Biochemist: The target is a nucleotidyltransferase family protein from Carboxydothermus: MEDKNFILNKLLENKNLLKTYNVSKIGLFGSFVRNEASQTSDIDLLIDFDEPVTIFQFVELKNALEELFKRKVDLGTFDAIKPVIMENILREAIIIEGL

The starting binder is a nanobody, numbered sequentially along its chain: QVQLVESGGGLVQAGDSLRLSCAASGRTENPVLEGWFRQALGKEREFVAVIWWSINRIYYTDSVKGRFTISRDNAKNTVYLQMNSLKPEDTAVYYCARLLRDSGYYNVGDDENYYWGQGTQVTVSS

Backbone model:
């Protein structure tokens, strides 16, 4: 089973993909960080961009990440974090910066 | 090293207001995250209000939204928590904290990545 380290290493190995979409920061949270993921669990990611992106570019990034991981990706932005999930994020999220 | 000193706690009545201050000294580079956490007797520490500097956003826990306001005075390197309409449920030790940048990646939930103040007691009586 892929674990949080597999996901983090894949992201770090694919900085060129992230830079293509102007990603400045990425956060991993949810079942993979908690070691509760199953073979069917989605990967929960948050992203921030250096420059604004269109909805089409956002969808393209989501699709590229899903191809990278061969798994559904639940992709959100740091700007749109709902308060209900913020406590989980502050408890568990792993952040990659400097992209 | 960063040193954080909280002030402004005390005993008040329900409905009162208090303003907490957190002054930072030492190496005071802009943090990744800073804000206020609290711990009530017999409970786990929870976030109250945070500023996420790298995305310029402020988050509040649901129970304080609309009543508490976090703010910062950059010249004084001080963060504030204005607490209005206080309730007995707000009784806790309030801590300020800063998450400083580390190279690579970091776990937001790892207390070792944070600098913590010593805490200030807020007690709200009925």
């Amino acid at each position: 089973m892929e674990d949080k380290n597999f996901i983090l290493n894949k992201l770090l190995e694919n900085k060129n993909l992230l830079k293509t979409y102007n990603v400045s920061k990425i956060g991993l949270f949810g079942s993979f960080v908690r070691n509760e993921a199953s073979q069917t669990s989605d990967i929960d990611l948050l992203i921030d961009f250096d420059e604004p992106v269109t909805i089409f570019q956002f969808v393209e990034l989501k699709n590229a990440l899903e191809e990278l991981f061969k798994r559904k990706v639940d992709l959100g932005t740091f700007d749109a974090i709902k308060p209900v999930i913020m406590e989980n994020i502050l408890r568990e999220a792993i952040i990659i910066e400097g992209l | 090293q960063v040193q954080l000193v909280e002030s402004g706690g005390g005993l008040v009545q329900a409905g009162d207001s208090l303003r907490l201050s957190c002054a930072a000294s030492g190496r005071t580079e802009n943090p990744v995250l800073e804000g206020w956490f609290r711990q009530a007797l017999g409970k786990e520490r929870e976030f109250v209000a945070v500023i996420w500097w790298s995305i310029n956003r402020i988050y509040y826990t649901d129970s304080v939204k609309g009543r508490f306001t976090i703010s910062r005075d950059n010249a004084k390197n001080t963060v504030y928590l204005q607490m209005n309409s206080l309730k007995p449920e707000d009784t806790a030790v309030y801590y300020c904290a800063r998450l400083l940048r580390d190279s690579g990646y970091y776990n937001v939930g790892d207390d070792e990545n944070y600098y913590w103040g010593q805490g200030t007691q807020v007690t709200v009586s009925s």

Where does it sit?

Structural biologist: Its framework and CDR2 cover the target's helical M86 and L90 and loop residue F78, while CDR3 pairs with the target strand around I95. The structures and binding verdicts here are all computed, none measured. Each mutant is compared with the template, the best design so far.

Biochemist: Binder V32 grazes target E97, and binder G109 skims target L90 to A93. How should V32I+G109Y rank?

Structural biologist: Far below the template in predicted binding, with no reliable pose. Tyrosine may not fit where glycine lies against the target, but either edit could be responsible.

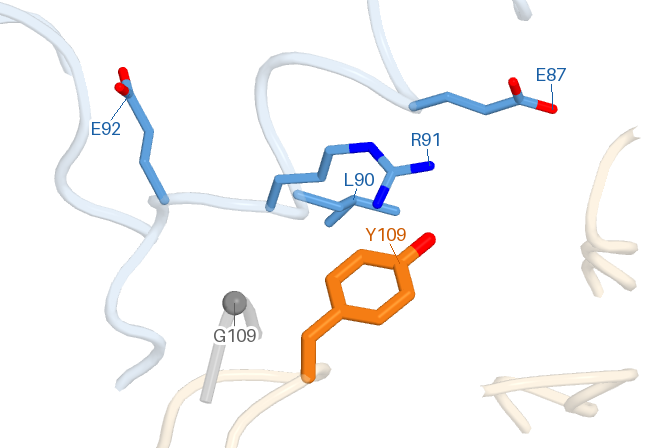
G109Y near target E87, L90, R91 and E92, with the old residue gray, the new orange and the target blue. Each close-up shows one of several predicted models, with close polar atoms joined by dashes; some don't hold up in repeat predictions, and the text doesn't count them.

Biochemist: Binder I55 touches target K25 and F78, and Y105 in CDR3 touches target L12, I94 and I96. Would I55V+Y105I be a step backward?

Structural biologist: No, a large predicted step forward, and it becomes the template. V55 keeps both partners; I105 keeps L12 and I96. Smaller aliphatic side chains may suit these spots, though the contacts don't explain the gain.

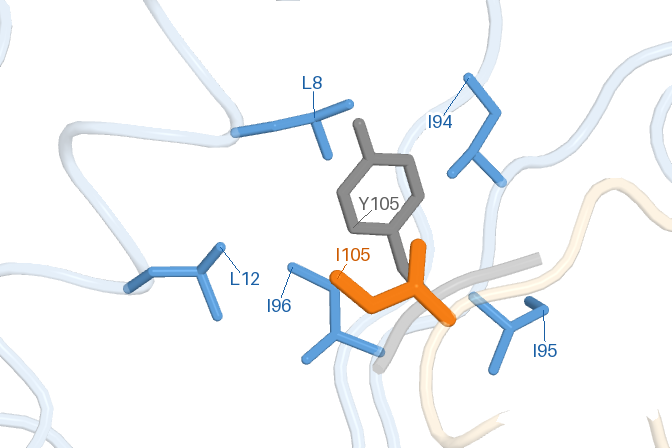
Y105I beside target L12, I94 and I96.

Biochemist: V55P+V108D changes that valine and binder V108, which rests on target L90 and I95 and shares a backbone hydrogen bond with A93. Does this mutant hold on more tightly?

Structural biologist: Seemingly not; its modelled grip loosens greatly, and its placement is uncertain. Burying a charge among hydrophobic residues is probably costly, and proline may distort CDR2.

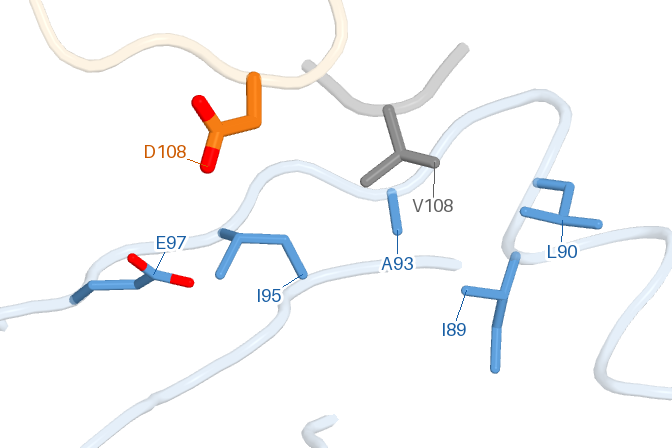
V108D laid onto the template's pose, near target L90, A93 and I95.

Biochemist: In CDR3, G104 and Y106 pair with the backbones of target E97 and I95. The tyrosine also packs against both and hydrogen-bonds to E97, while binder N107 touches target I94. Tell me whether G104Y+Y106M+N107L affects binding.

Structural biologist: It seems to: predicted binding weakens sharply, and no dependable pose emerges. Changing these neighbours together may disrupt the strand pairing.

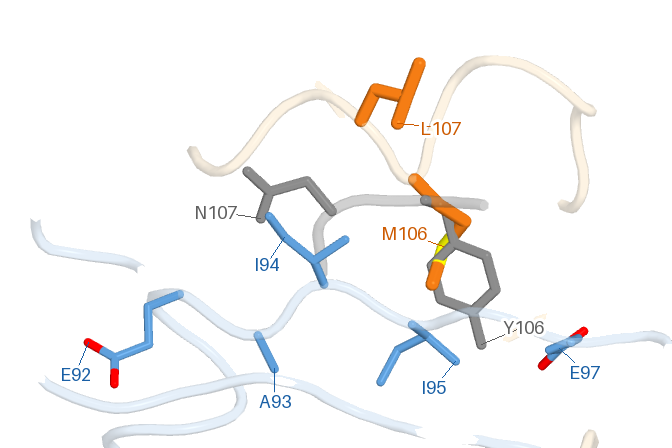
Y106M+N107L laid onto the template's pose, near target I94, I95 and E97.

Biochemist: Y59 in CDR2 hydrogen-bonds to the target's F78 backbone and touches I81 and M86. True or false: Y59V+G104W would cost some binding.

Structural biologist: False; predicted binding is about the same, and the template stays. V59 trades that bond and I81 for target L90, keeping M86. W104 keeps its backbone bond and lies against target E97 and G98. A gain might be offsetting a loss.

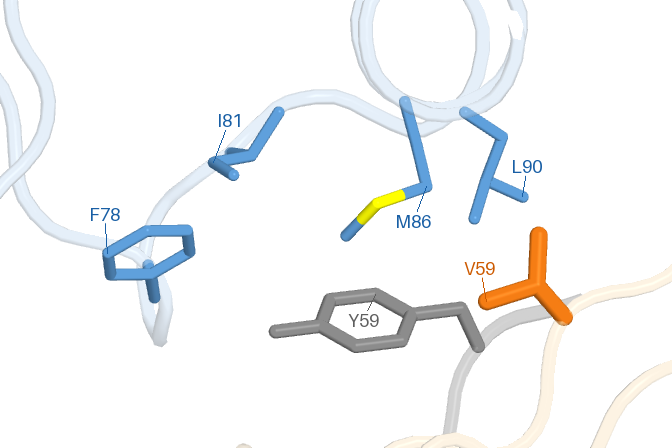
Y59V among target F78, I81, M86 and L90.

Biochemist: Binder L33 only brushes target L90. Where does L33V+G104N+N107F rank?

Structural biologist: Far below the template, as computed. V33 has no stable contact, N104 adds packing against target E97, and F107 still meets I94. Binder I105 loses target L12, hinting that CDR3 sits less well, but the cause is unclear.

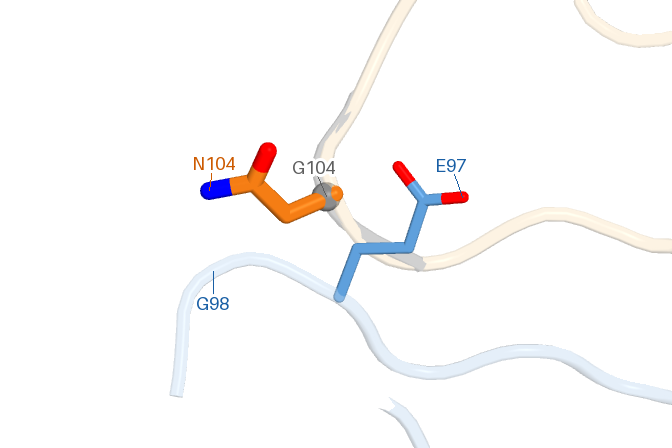
G104N beside target E97 and G98.

Biochemist: Binder R101 forms a salt bridge with target E97, also the partner of Y106. Would R101L+Y106T be a step backward?

Structural biologist: Yes, predicted binding worsens greatly. L101 merely touches E97, T106 keeps only its backbone bond, and binder S54 loses hydrogen bonds to target K25 and E97. Stripping polar partners from that carboxylate probably hurts.

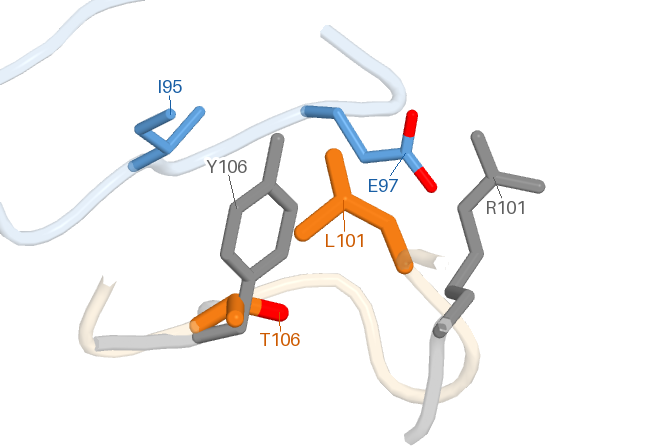
R101L+Y106T beside target I95 and E97.

Biochemist: P31L+G104P changes a CDR1 proline with no lasting contact and the glycine paired with target E97. Is the hold tighter?

Structural biologist: Seemingly yes, in the model, and this becomes the template. L31 makes no steady contact either, and P104 keeps the backbone bond. Proline may stiffen CDR3 in its bound shape, though neither edit is isolated.

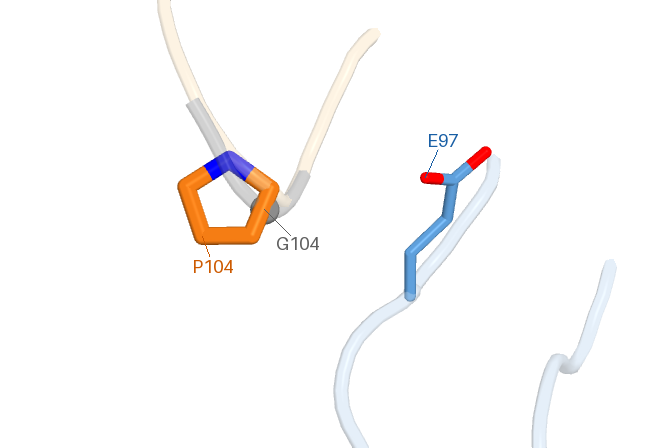
G104P beside target E97.

Biochemist: Binder Y59, P104 and Y106 all hydrogen-bond to the target's backbone. Tell me whether Y59F+P104V+Y106N affects binding.

Structural biologist: It seems to: computed binding falls steeply, leaving no trustworthy pose. Losing the hydroxyl at 59, the constraint at 104 and the ring at 106 could each contribute.

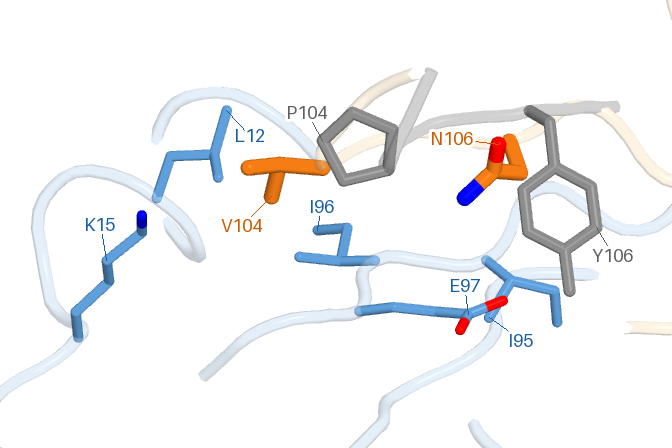
P104V+Y106N near target I95, I96 and E97.

Biochemist: Binder S54 hydrogen-bonds to target K25 and E97. True or false: S54D+P104I would cost some binding.

Structural biologist: True, predicted binding is weaker. Both positions keep their backbone bonds, but D54 puts a negative charge beside E97 in place of a hydrogen bond. Repulsion is plausible, as is a cost from losing proline.

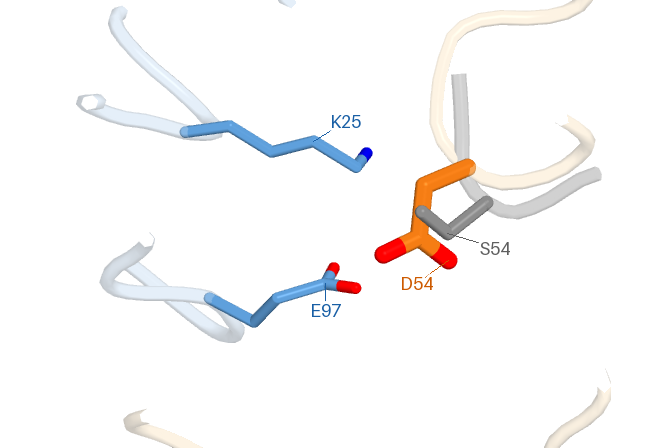
S54D beside target K25 and E97.

Biochemist: How should Y59V+N107L rank, changing the tyrosine by target F78 and the asparagine on target I94?

Structural biologist: Far below the template in the predictions. V59 again meets M86 and L90, L107 touches target E92 and I94, and binder S54 loses its E97 bond. Since Y59V is tolerated alongside G104W, either leucine hurts or that tryptophan compensates, although the templates also differ.

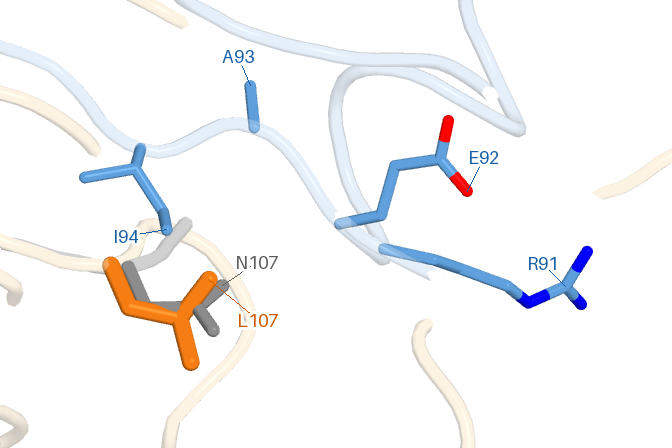
N107L near target E92 and I94.

Biochemist: Binder W52 nestles among target F78, M86, I89 and I95, and G109 still skims the helix. Would W52A+G109N be a step backward?

Structural biologist: Yes, modelled binding worsens drastically, without a convincing pose. Alanine probably leaves a hydrophobic hollow unfilled, and asparagine may crowd the helix.

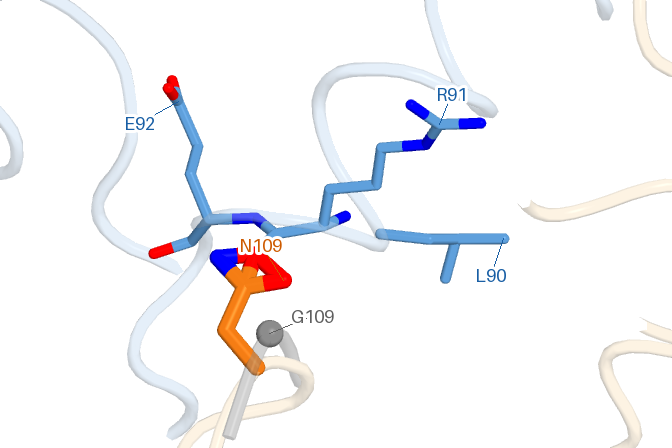
G109N near target L90, R91 and E92.

Biochemist: Y59M+Y106L replaces the tyrosines whose side chains bond to target F78 and E97. Does it hold on more tightly?

Structural biologist: Seemingly not; its predicted grip is far looser. M59 touches only target M86, and L106 retains just the backbone bond to I95. Hydrophobicity alone apparently cannot replace this pair's rings and hydroxyls.

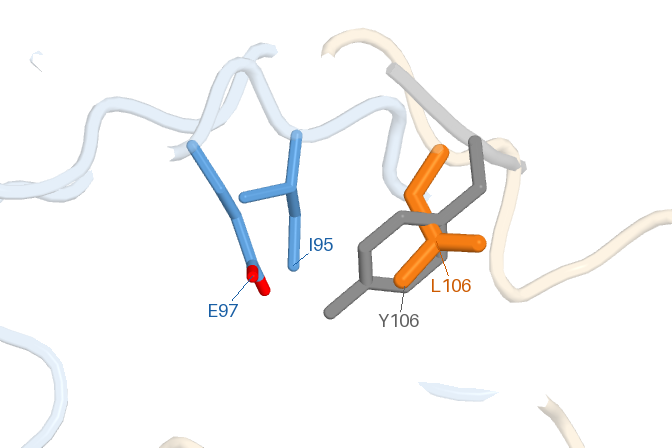
Y106L beside target I95 and E97.

Biochemist: Binder V55 rests on target K25 and F78, and I105 on target L12 and I96. Tell me whether V55L+I105V affects binding.

Structural biologist: It doesn't appear to in the predictions, so the template stays. Both keep their partners, L55 adds target D48, and binder W52 loses F78. These positions seem to tolerate modest aliphatic swaps.

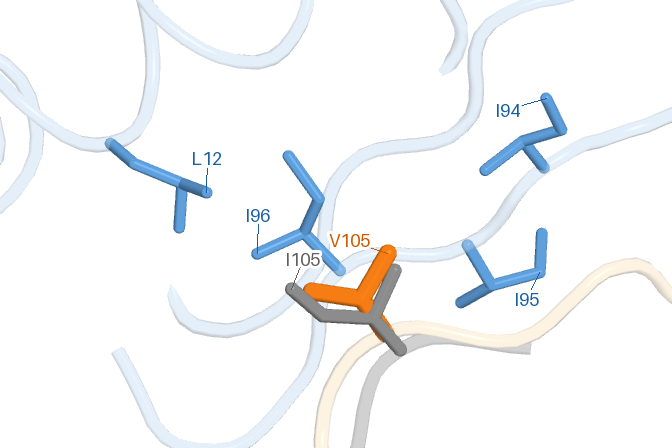
I105V near target L12, I94 and I96.

Biochemist: In CDR3, L100 and E112 lack steady contacts, and Y114 grazes target L90. True or false: L100Y+E112D+Y114W would cost some binding.

Structural biologist: False; it gains predicted binding and becomes the template. Y100 and D112 remain unengaged, but W114 and binder F37 now pack against L90, and binder F47 reaches target P83. Fuller burial of the helix may explain it, though no edit is isolated.

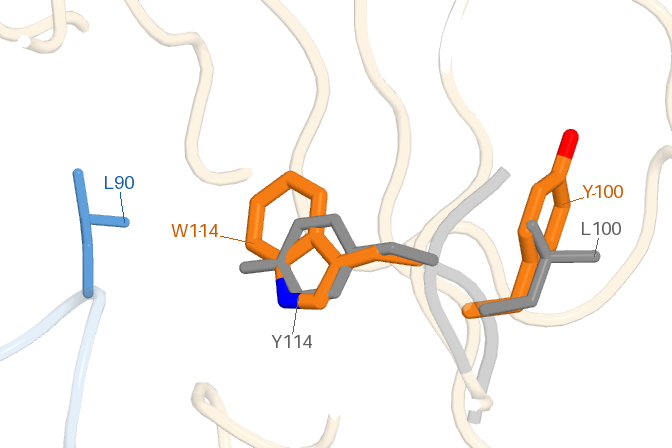
L100Y+Y114W with target L90.

Biochemist: W52Q+V55F+G109L changes two residues touching target F78 and the glycine beside the helix. How should it rank?

Structural biologist: Far below the template, as modelled, with no settled placement. Glutamine probably suits the hydrophobic patch poorly, and the bulkier replacements may clash.

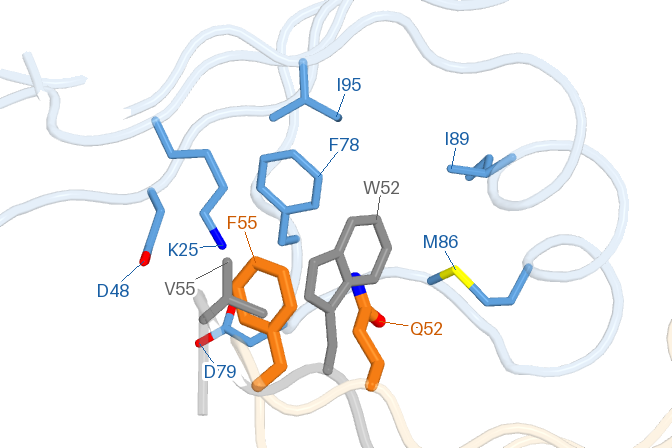
W52Q+V55F near target K25, F78, M86, I89 and I95.

Biochemist: Binder V50 now just brushes target M86, which Y59 also touches. Would V50A+Y59F be a step backward?

Structural biologist: Yes, a large one in predicted binding. A50 loses contact, and F59 keeps target I81 and M86 but cannot bond to the F78 backbone. Binder F47 also loses P83. The missing hydroxyl, a cavity at 50 or both could be responsible.

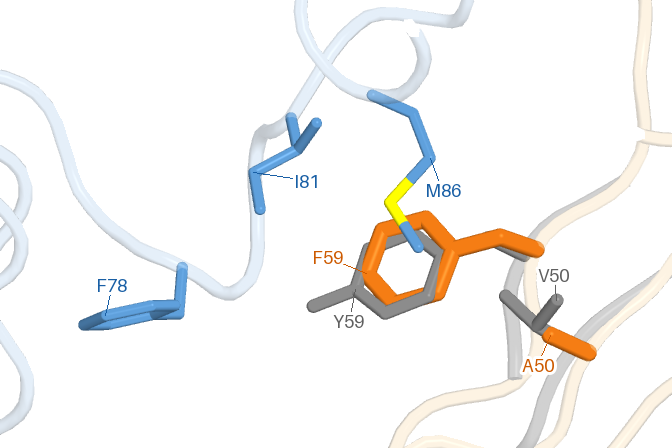
V50A+Y59F near target F78, I81 and M86.

Biochemist: L33R+Y59R puts charges at positions bordering target L90 and M86. Is the hold tighter?

Structural biologist: Seemingly not; the computed grip loosens and the pose shifts. R33 finds no steady partner, R59 forms a salt bridge with target E87, and binder F37 and F47 lose L90 and P83 respectively. The bridge apparently fails to repay the lost contacts.

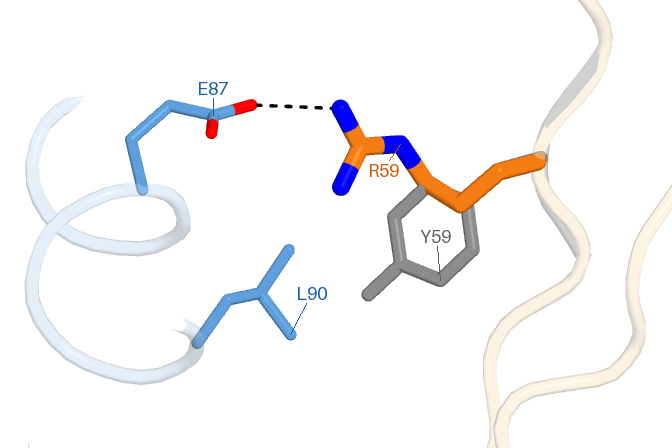
Y59R near target E87 and L90, with the old binder laid onto the new pose.

Biochemist: Which design comes out best?

Structural biologist: The one carrying P31L+I55V+L100Y+G104P+Y105I+E112D+Y114W, predicted to bind far better than the start, with a confidently modelled interface: QVQLVESGGGLVQAGDSLRLSCAASGRTENLVLEGWFRQALGKEREFVAVIWWSVNRIYYTDSVKGRFTISRDNAKNTVYLQMNSLKPEDTAVYYCARLYRDSPIYNVGDDDNWYWGQGTQVTVSS

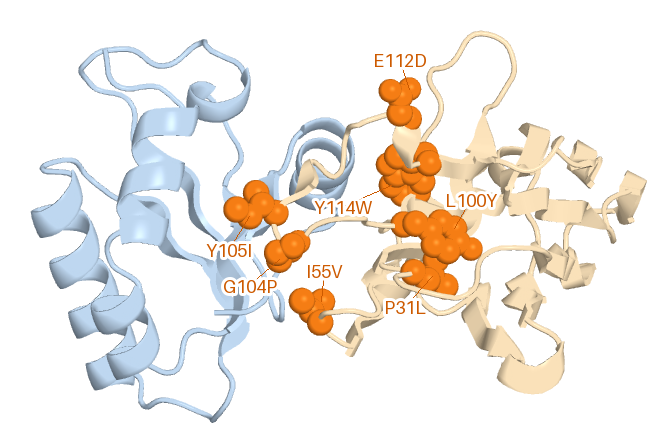
The whole final complex, with the target pale blue, the binder pale orange and side chains changed from the start as orange spheres.

Biochemist: So what does this target want from a binder?

Structural biologist: The predictions favor hydrophobic cover for the target's M86 and L90 helix, supplied by binder F37, F47, W52, Y59, V108 and W114. They also favor CDR3 backbone pairing with target A93, I95 and E97, and polar partners for E97 from binder S54, R101 and Y106. On the binder, aliphatic residues suit 55 and 105, proline fits 104, and tyrosine is the safest choice at 59, although one valine mutant holds level.

Because the edits come in groups, individual blame is an inference. Still, the predictions argue against acids at binder 54 or 108, replacing W52 or Y106, large hydrophobic residues at 107, and anything bigger than glycine at 109.